# Reading an antibody interface with an ArdC-like protein

The starting design is an antibody Fv set against an ArdC-like ssDNA-binding domain-containing protein from Bacillaceae.

Target: MATNYQLIEEACMMINFDYDGTNLKTFNEWANAGYIVKKGEKAFLTVDLWKPFVKKLTDKDGNPEIDEKTGKQKEEKRFMLKTSHLFTADQVEKGVLKKRTKKKTTVKKRTYQKKSA

Starting design: VH: QVQLQQSGPRLVRPSQTLSLTCAISGDSVSSSDAAWSWIRQSPSRGLEWLGRTLYHWGWRNDYAVSVKSRITVNPDTSRNQFTLQLNSVTPEDTALYYCARMPLNFSRSSKDYREYWGQGTLVTVSS VL: QSALTQPASVSGSPGQSITISCTGTSSDVGDLKFLNWYQQHPDKAPKVLLYEASKRPSGVSSRFSGSKSGNTASLTISGLQAEDQADYHCSSWIKGKQLVFGGGTKLTVL

This is the structural model for those sequences.
């Protein structure tokens, strides 16, 4: 099973881009680093990547399978391939999304011009 | 649909430059969804990929090591075509030359992969 | 030696299944993620049968299937038909950013 790093590296091979593990990130990964994708930018690379999801379990009759200790339907963590959009550092600028971001990462992009008043 | 039309057959003298043109209809040479490749075929070496040009945030070229010092593949957006230039040819460059559109599949479990190939141009390198 | 090795020829009878191998011979080949299979009839350009080792483009018969294990990919043709008599090629992207073709396999339907 290929890792997300390997999936991105393979896609980069098709276009002769030297992926190093840090120079392509999703929109949310950039946001967590303190950067937002510039308006109008399109994804540099689109690739299916493994994403976690939670499957709610059912018995063989299709009824919810209940965890006796919690009284809630049993759940199982799984992974699925989901289309992901990746952006380079040239496509982002410092900024904060409406959603809260938890950390900043220094990037070699100039700060954008602020709007007057 | 997409069609690739190659220039006709060529006789080229040793040490000269082989030049071929592939005209594109039904797509743009600057499409970010495809690479534009040259491949040749001979009885002694079989199929050989020579190189490609593609547009993905700028023009990118990749060339086979065996010809890298002699090859150029150029897109021409105004005529919607791409060309092969192979310098300093020898009789070993005698082959059937194909151009091809090869999709750039970066994602998804899609089953819509499709290549388009020209009909081929027989190039003989002989004195 | 070629980076991708195929048998020179294989043969089979109508209705049988046959398998054609494509083996990477160096570390540059990697895991054959971008391995394609092509069918080529005389005087025609190659046609893609499979991409990414096992994926079938629309319009390609389900009689053609592919698999890979280690550095070897396999093309299997089930329910062999006379029209399957052709040359078969594999190709793969390798380190050094090149596409490489195997030497080709001539399939004869007896």
């Amino acid at each position: 099973m290929a890792t997300n790093y390997q999936l991105i590296e393979e896609a980069c091979m098709m276009i002769n881009f030297d992926y190093d593990g840090t120079n392509l990130k999703t929109f949310n990964e950039w946001a967590n680093a303190g950067y937002i994708v510039k308006k109008g930018e399109k994804a540099f690379l689109t690739v299916d990547l493994w994403k976690p999801f939670v499957k709610k379990l059912t018995d063989k009759d299709g009824n919810p399978e209940i965890d006796e200790k919690t009284g809630k339907q049993k759940e199982e963590k799984r992974f699925m391939l989901k289309t992901s959009h990746l952006f380079t550092a040239d496509q982002v600028e410092k900024g904060v999304l409406k959603k809260r971001t938890k950390k900043k990462t220094t990037v070699k992009k100039r700060t954008y011009q602020k709007k007057s008043a | 649909q997409v069609q690739l039309q190659q220039s006709g057959p060529r006789l080229v003298r040793p040490s000269q430059t082989l030049s071929l043109t592939c005209a594109i209809s039904g797509d743009s040479v600057s499409s970010s969804d495809a690479a534009w490749s040259w491949i040749r075929q001979s009885p002694s070496r079989g199929l050989e990929w020579l190189g490609r040009t593609l547009y993905h945030w700028g023009w990118r070229n990749d060339y086979a090591v065996s010809v890298k010092s002699r090859i150029t593949v150029n897109p021409d957006t105004s005529r919607n075509q791409f060309t092969l230039q192979l310098n300093s040819v020898t009789p070993e460059d005698t082959a059937l030359y194909y151009c091809a559109r090869m999709p750039l599949n970066f994602s998804r479990s899609s089953k819509d992969y499709r290549e388009y190939w020209g009909q081929g141009t027989l190039v003989t390198v002989s004195s | 030696q070629s980076a991708l090795t195929q048998p020179a020829s294989v043969s089979g009878s109508p209705g049988q299944s046959i398998t054609i191998s494509c083996t990477g011979t160096s570390s540059d080949v990697g895991d054959l993620k971008f391995l394609n299979w092509y069918q080529q009839h005389p005087d025609k350009a190659p046609k893609v049968l499979l991409y990414e080792a096992s994926k079938r483009p629309s319009g390609v018969s389900s009689r053609f299937s592919g698999s890979k294990s280690g550095n070897t990919a396999s093309l299997t043709i089930s329910g062999l038909q006379a029209e399957d008599q052709a040359d078969y090629h594999c190709s793969s992207w390798i380190k050094g950013k090149q596409l490489v073709f195997g030497g080709g396999t001539k399939l004869t339907v007896l």

Every structure and binding outcome here is a computed prediction, not a measurement. Binder residues carry H: or L: for the heavy or light chain, target residues have no prefix, and numbering is sequential along each chain.

The heavy chain hydrogen-bonds to the backbones of M14 and F44, while H:D62 bonds to N16. The light chain rests against E10, M14 and N16 and forms a salt bridge with D18. Each step edits the running best, initially this design.

## The loops around M14

Q: In the start, H:H56 contacts I15 and bonds to F44's backbone, H:S107 grazes T46 and D48, and L:K97 meets N16 and pairs with D18. Does H:H56R/H:S107Y/L:K97Q hurt binding?

A: Yes, predicted binding weakens, so the start stays. No reliable pose emerges, but glutamine cannot keep lysine's salt bridge, which may contribute.

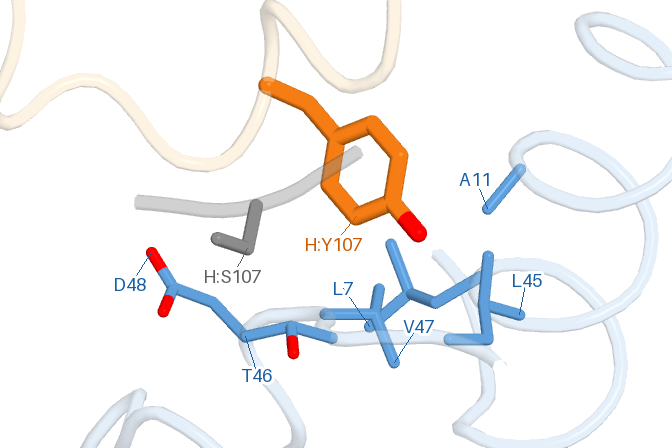
H:S107Y overlaid on the earlier pose near T46 and D48, with the old side chain gray, the new one orange and target residues blue. These views use one predicted model apiece and draw its polar contacts as dashes; a bond that most other predictions lack is treated as absent in the text.

Q: H:F106 lies against I15 and L45, H:S107 grazes T46 and D48, and L:D31 sits near the similarly charged E10. Is H:F106W/H:S107T/L:D31N affinity-enhancing, affinity-reducing or affinity-neutral?

A: Affinity-neutral in prediction, and the start stays. Tryptophan contacts M14 instead, the other new residues make no lasting contact, and H:R108 leaves D48. Reduced repulsion may offset lost packing.

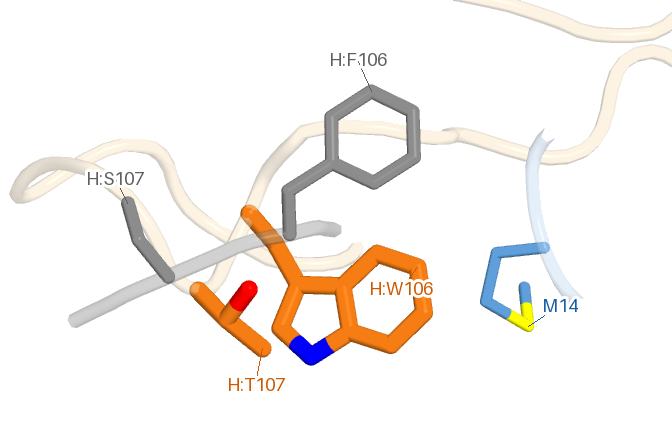
H:F106W/H:S107T with M14, the old binder overlaid on the new pose.

Q: H:N105 has no stable contact, L:W93 brushes M13 and M14, and L:K97 meets N16 and D18. Is H:N105S/L:W93L/L:K97Y a gain, a loss or neutral?

A: A large predicted gain, making this the running best. In a shifted pose, L:L93 packs against M13, L:Y97 covers M14 and N16, and H:S105 brushes M14. Nonpolar contact with the methionines plausibly outweighs the lost salt bridge, though no single edit can take the credit.

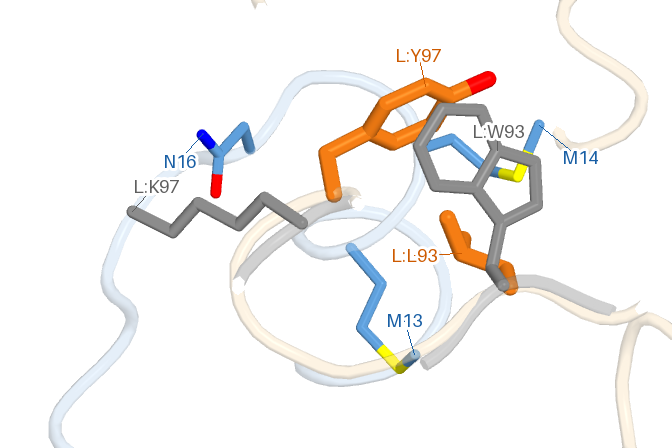
L:K97Y/L:W93L beside M13, M14 and N16, the old binder overlaid on the new pose.

## Backbone and side chains from M13 to N16

Q: H:R52 bonds to M14's backbone, L:G96 skims N16, and H:S31 has no regular partner. Does H:S31D/H:R52L/L:G96S hurt binding?

A: Yes, predicted binding falls sharply, and the edits are dropped. None of the new residues holds a contact. Leucine's side chain cannot donate arginine's hydrogen bond, a likely cost even though L:Y97 gains a bond to that backbone.

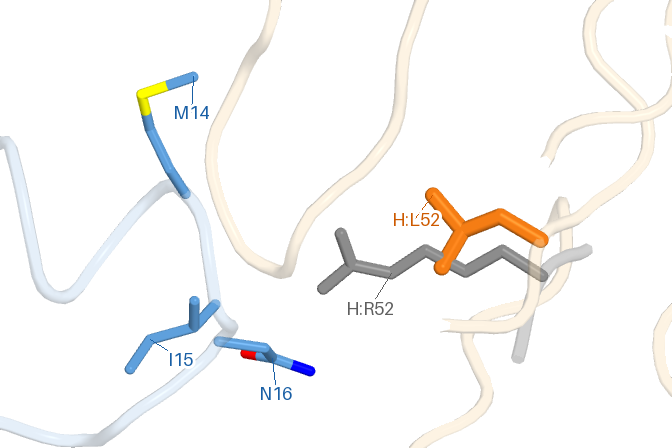
H:R52L beside M14, I15 and N16.

Q: H:Y55 makes no lasting contact, while L:Y97 covers M14 and N16. How is H:Y55Q/L:Y97I categorised for affinity?

A: Strongly affinity-reducing in the model, and not kept. Isoleucine reaches M14, I15 and N16, but H:D62 loses its packing against N16 and H:F106 leaves M14. A branched side chain may support its neighbours less well than a flat ring.

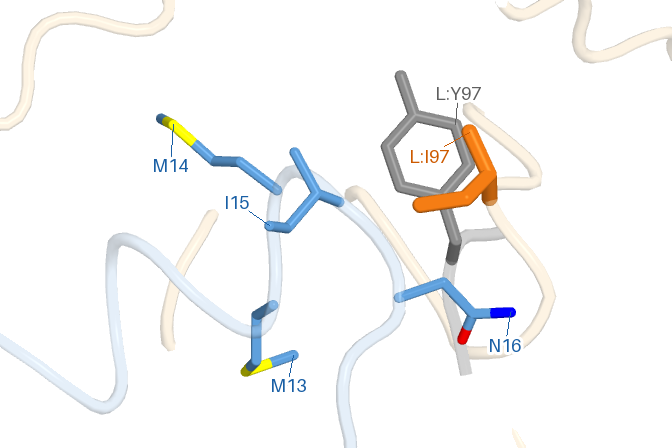
L:Y97I among M13, M14, I15 and N16.

Q: L:F34 rests on E10, M13 and M14, and L:Y97 on M14 and N16. Which binding label fits L:F34P/L:Y97R?

A: Loss, predicted to be large, so the running best stands. The pose is too uncertain to read, but removing both rings from the methionine patch may be responsible.

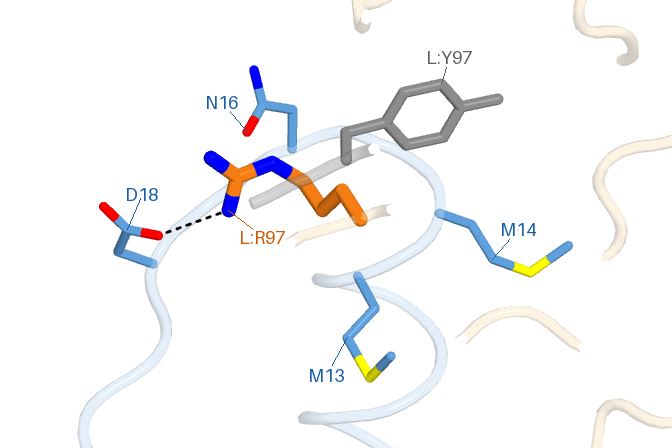
L:Y97R near M14, N16 and D18.

Q: H:R52 bonds to M14's backbone and L:L93 sits against M13. Does H:R52L/L:L93V hurt binding?

A: Yes, severely in prediction, and it is set aside. There is no dependable pose. Losing arginine's bond may again matter, and the shorter valine may not reach M13.

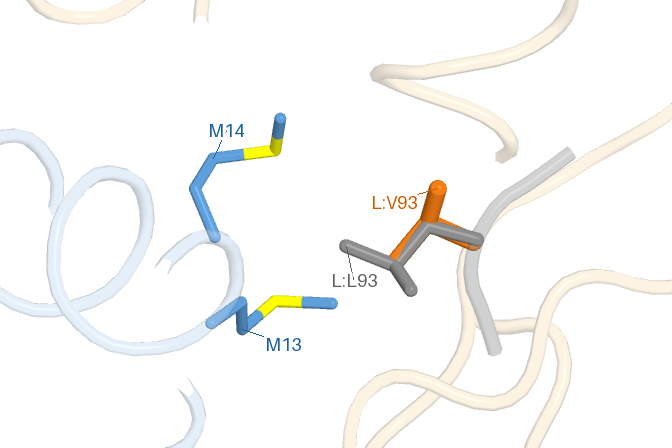
L:L93V beside M13 and M14.

Q: H:L54 just reaches I15, and L:Y97 covers M14 and N16. Does H:L54W/L:Y97F enhance, reduce or preserve affinity?

A: It reduces predicted affinity and is dropped. Tryptophan packs against I15 and phenylalanine keeps tyrosine's partners, so the contacts do not explain the decline.

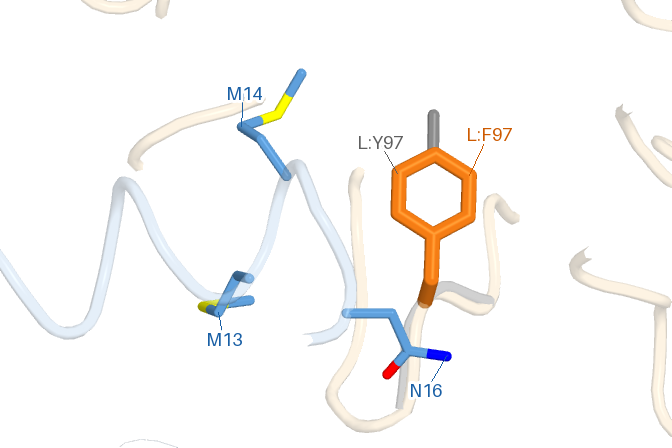
L:Y97F near M13, M14 and N16, the old binder overlaid on the new pose.

## The helix from E9 to I15

Q: H:L54 just reaches I15, and L:F34 rests on E10, M13 and M14. Is H:L54F/L:F34V a gain, a loss or neutral?

A: A predicted gain, and the new running best. H:F54 packs against I15, while L:V34 keeps E10 and M14. The pose shifts: L:K33 pairs with E9 and meets M13, L:E52 approaches the like-charged E10, and H:F106 leaves A11, I15 and L45. Fuller cover of I15 and the new salt bridge may outweigh those costs.

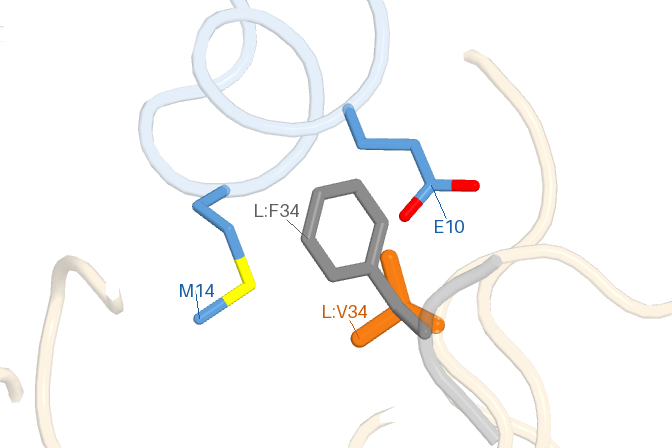
L:F34V beside E10 and M14, the old binder overlaid on the new pose.

Q: H:A35 has no stable contact, L:K33 engages E9 and M13, and L:V34 meets E10 and M14. Does H:A35M/L:K33Y/L:V34F hurt binding?

A: No, predicted binding is essentially unchanged, and the running best stays. The pose moves, with L:Y33 on E10, L:F34 on E10 and both methionines, and H:M35 brushing M14. Added packing may compensate for the missing salt bridge.

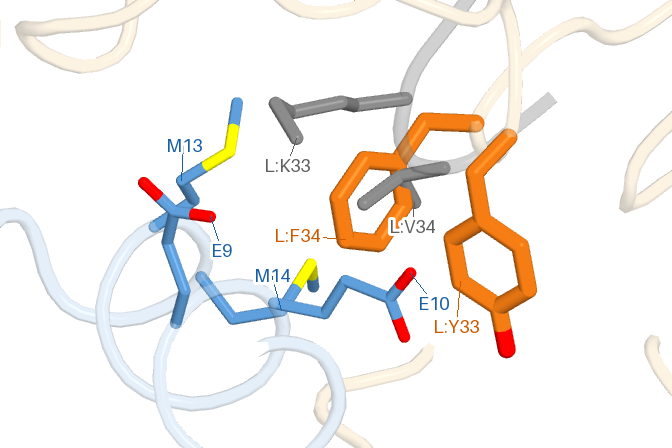
L:V34F/L:K33Y with E9, E10, M13 and M14.

Q: H:F54 covers I15, H:H56 contacts I15, F44 and Y112, and L:L93 spans M13 and M14. Which affinity category suits H:F54W/H:H56M/L:L93M?

A: Strongly affinity-reducing by prediction, so it is discarded. No trustworthy pose is available. Methionine cannot reproduce histidine's hydrogen bond to F44's backbone, one possible cause.

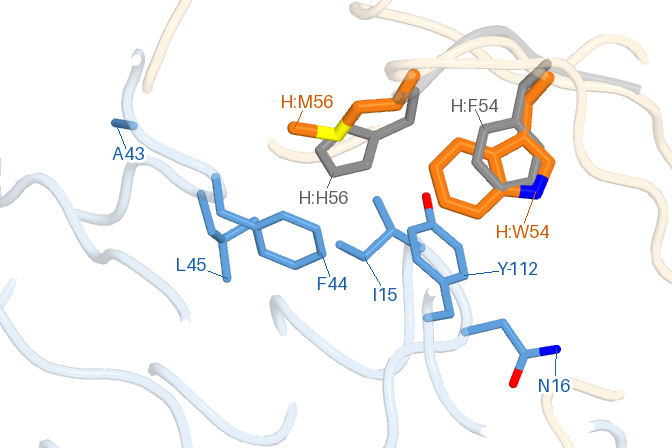
H:H56M/H:F54W overlaid on the earlier pose near I15, F44 and Y112.

Q: H:F54 covers I15, H:P103 grazes M14, and L:L93 spans M13 and M14. How is H:F54Y/H:P103R/L:L93F labelled for binding?

A: A predicted loss, not carried forward. All three positions keep their partners, and tyrosine adds a bond to I15's backbone. The contacts leave this unexplained, though a charge beside nonpolar M14 could be costly.

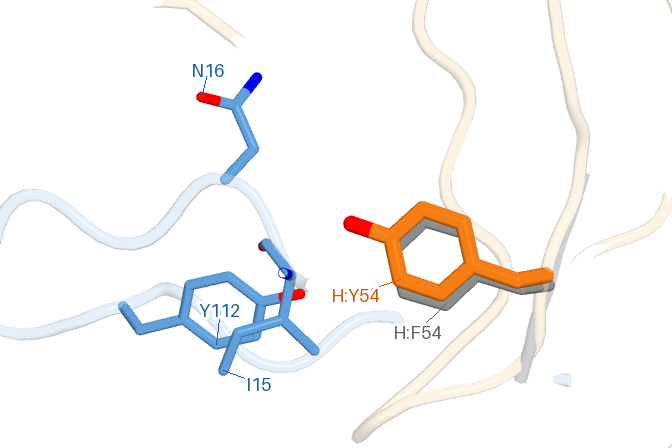
H:F54Y near I15, N16 and Y112.

## The strand at D48 and the central patch

Q: H:S107 lightly touches T46, V47 and D48, and L:G96 skims N16. Does H:S107N/L:G96L hurt binding?

A: No, modelled binding is about the same, and the running best stays. Asparagine bonds to L7's backbone, packs against V47 and pairs backbone to backbone with D48, while leucine still only skims N16. The new hydrogen bonds may merely replace bonds to water.

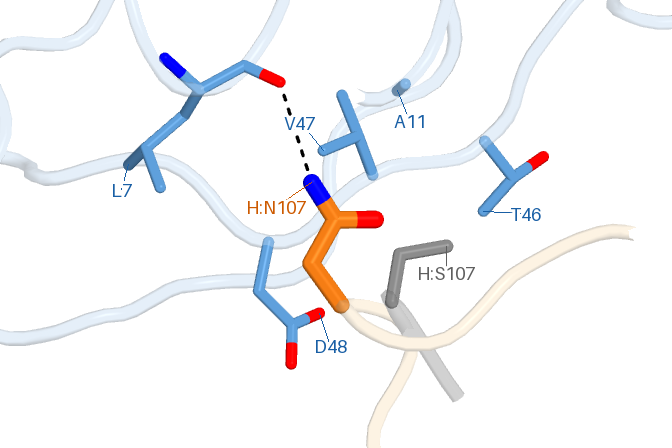
H:S107N with L7, V47 and D48.

Q: L:L93 spans M13 and M14, and L:G96 skims N16. Is L:L93Y/L:G96L affinity-enhancing, affinity-reducing or affinity-neutral?

A: Strongly affinity-reducing in the model, and dropped. The pose shifts and tyrosine keeps only M14, with L:L96 skimming N16. Since L:G96L is tolerated in the previous step, tyrosine's bulk is the likelier cause.

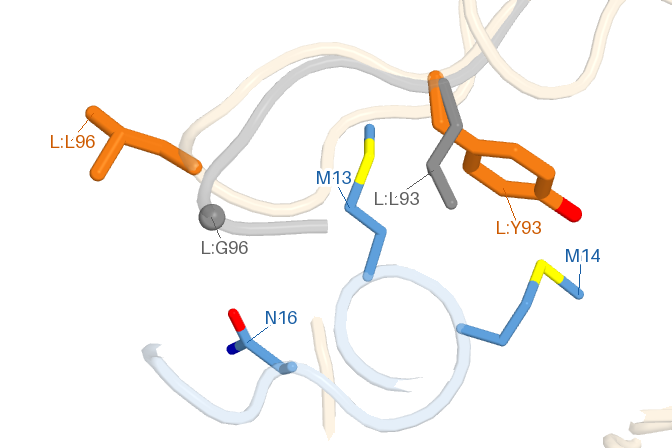
L:L93Y/L:G96L beside M13, M14 and N16.

Q: H:F54 covers I15, L:L93 spans both methionines, and L:K95 forms a salt bridge with D18. Is H:F54W/L:L93I/L:K95R a gain, a loss or neutral?

A: A large predicted loss, so the running best stands. Tryptophan keeps I15 but H:H56 loses it, isoleucine holds only M13, and arginine leaves D18 to graze M13. Shape seems to matter even when chemical class is preserved.

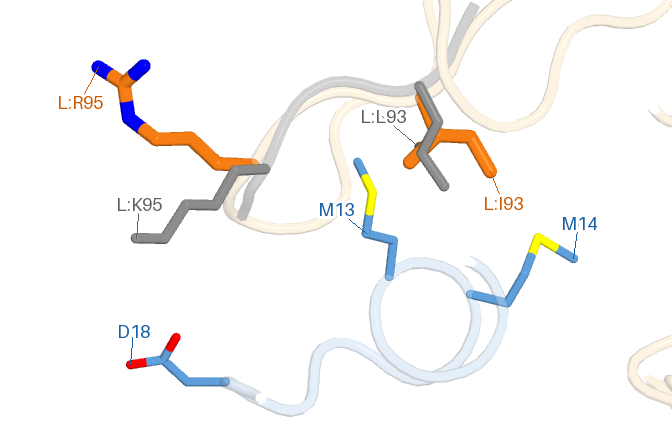
L:L93I/L:K95R near M13, M14 and D18.

Q: H:R52 bonds to M14's backbone, and H:S107 lightly touches T46, V47 and D48. Does H:R52E/H:S107K hurt binding?

A: Yes, predicted binding drops steeply, and neither edit is kept. Glutamate makes no lasting contact, and lysine only brushes T46. Like leucine, glutamate cannot donate a side-chain hydrogen bond to a backbone carbonyl, which probably contributes.

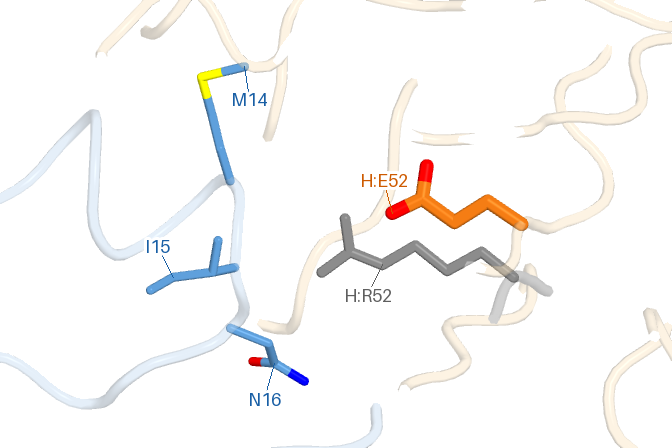
H:R52E beside M14, I15 and N16.

## What this target wants

The overall best carries H:N105S/L:W93L/L:K97Y from step 3 and H:L54F/L:F34V from step 9. It is predicted to bind far better than the start, with moderate confidence in its modelled interface.

Final design: VH: QVQLQQSGPRLVRPSQTLSLTCAISGDSVSSSDAAWSWIRQSPSRGLEWLGRTFYHWGWRNDYAVSVKSRITVNPDTSRNQFTLQLNSVTPEDTALYYCARMPLSFSRSSKDYREYWGQGTLVTVSS VL: QSALTQPASVSGSPGQSITISCTGTSSDVGDLKVLNWYQQHPDKAPKVLLYEASKRPSGVSSRFSGSKSGNTASLTISGLQAEDQADYHCSSLIKGYQLVFGGGTKLTVL

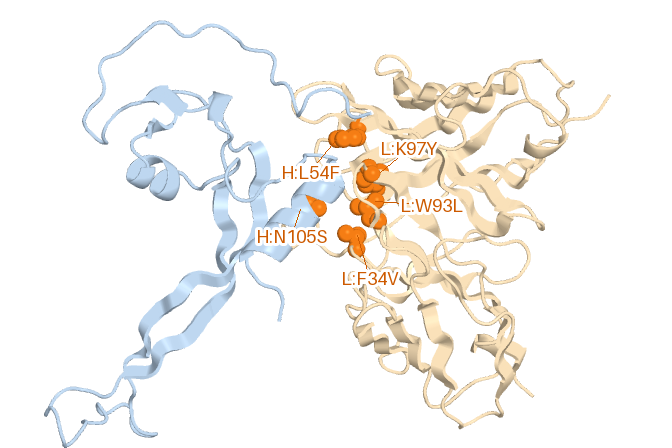
The final complex, with the target pale blue, the binder pale orange and side chains that differ from the start as orange spheres.

The predictions favor closely fitted, largely nonpolar cover over M13, M14 and I15: leucine at L:93, tyrosine at L:97 and phenylalanine at H:54, with valine or phenylalanine at L:34. They also favor keeping the backbone hydrogen bonds of H:R52 to M14 and H:H56 to F44. Around these, H:D62 bonds to N16, L:K95 pairs with D18, and L:K33 makes an apparently replaceable salt bridge with E9.

They disfavor replacing H:R52, H:H56, L:L93 or L:Y97, or enlarging H:F54, while extra contacts near D48 bring no clear benefit. Because every step combines edits, these preferences are inferences, firmest where several variants agree.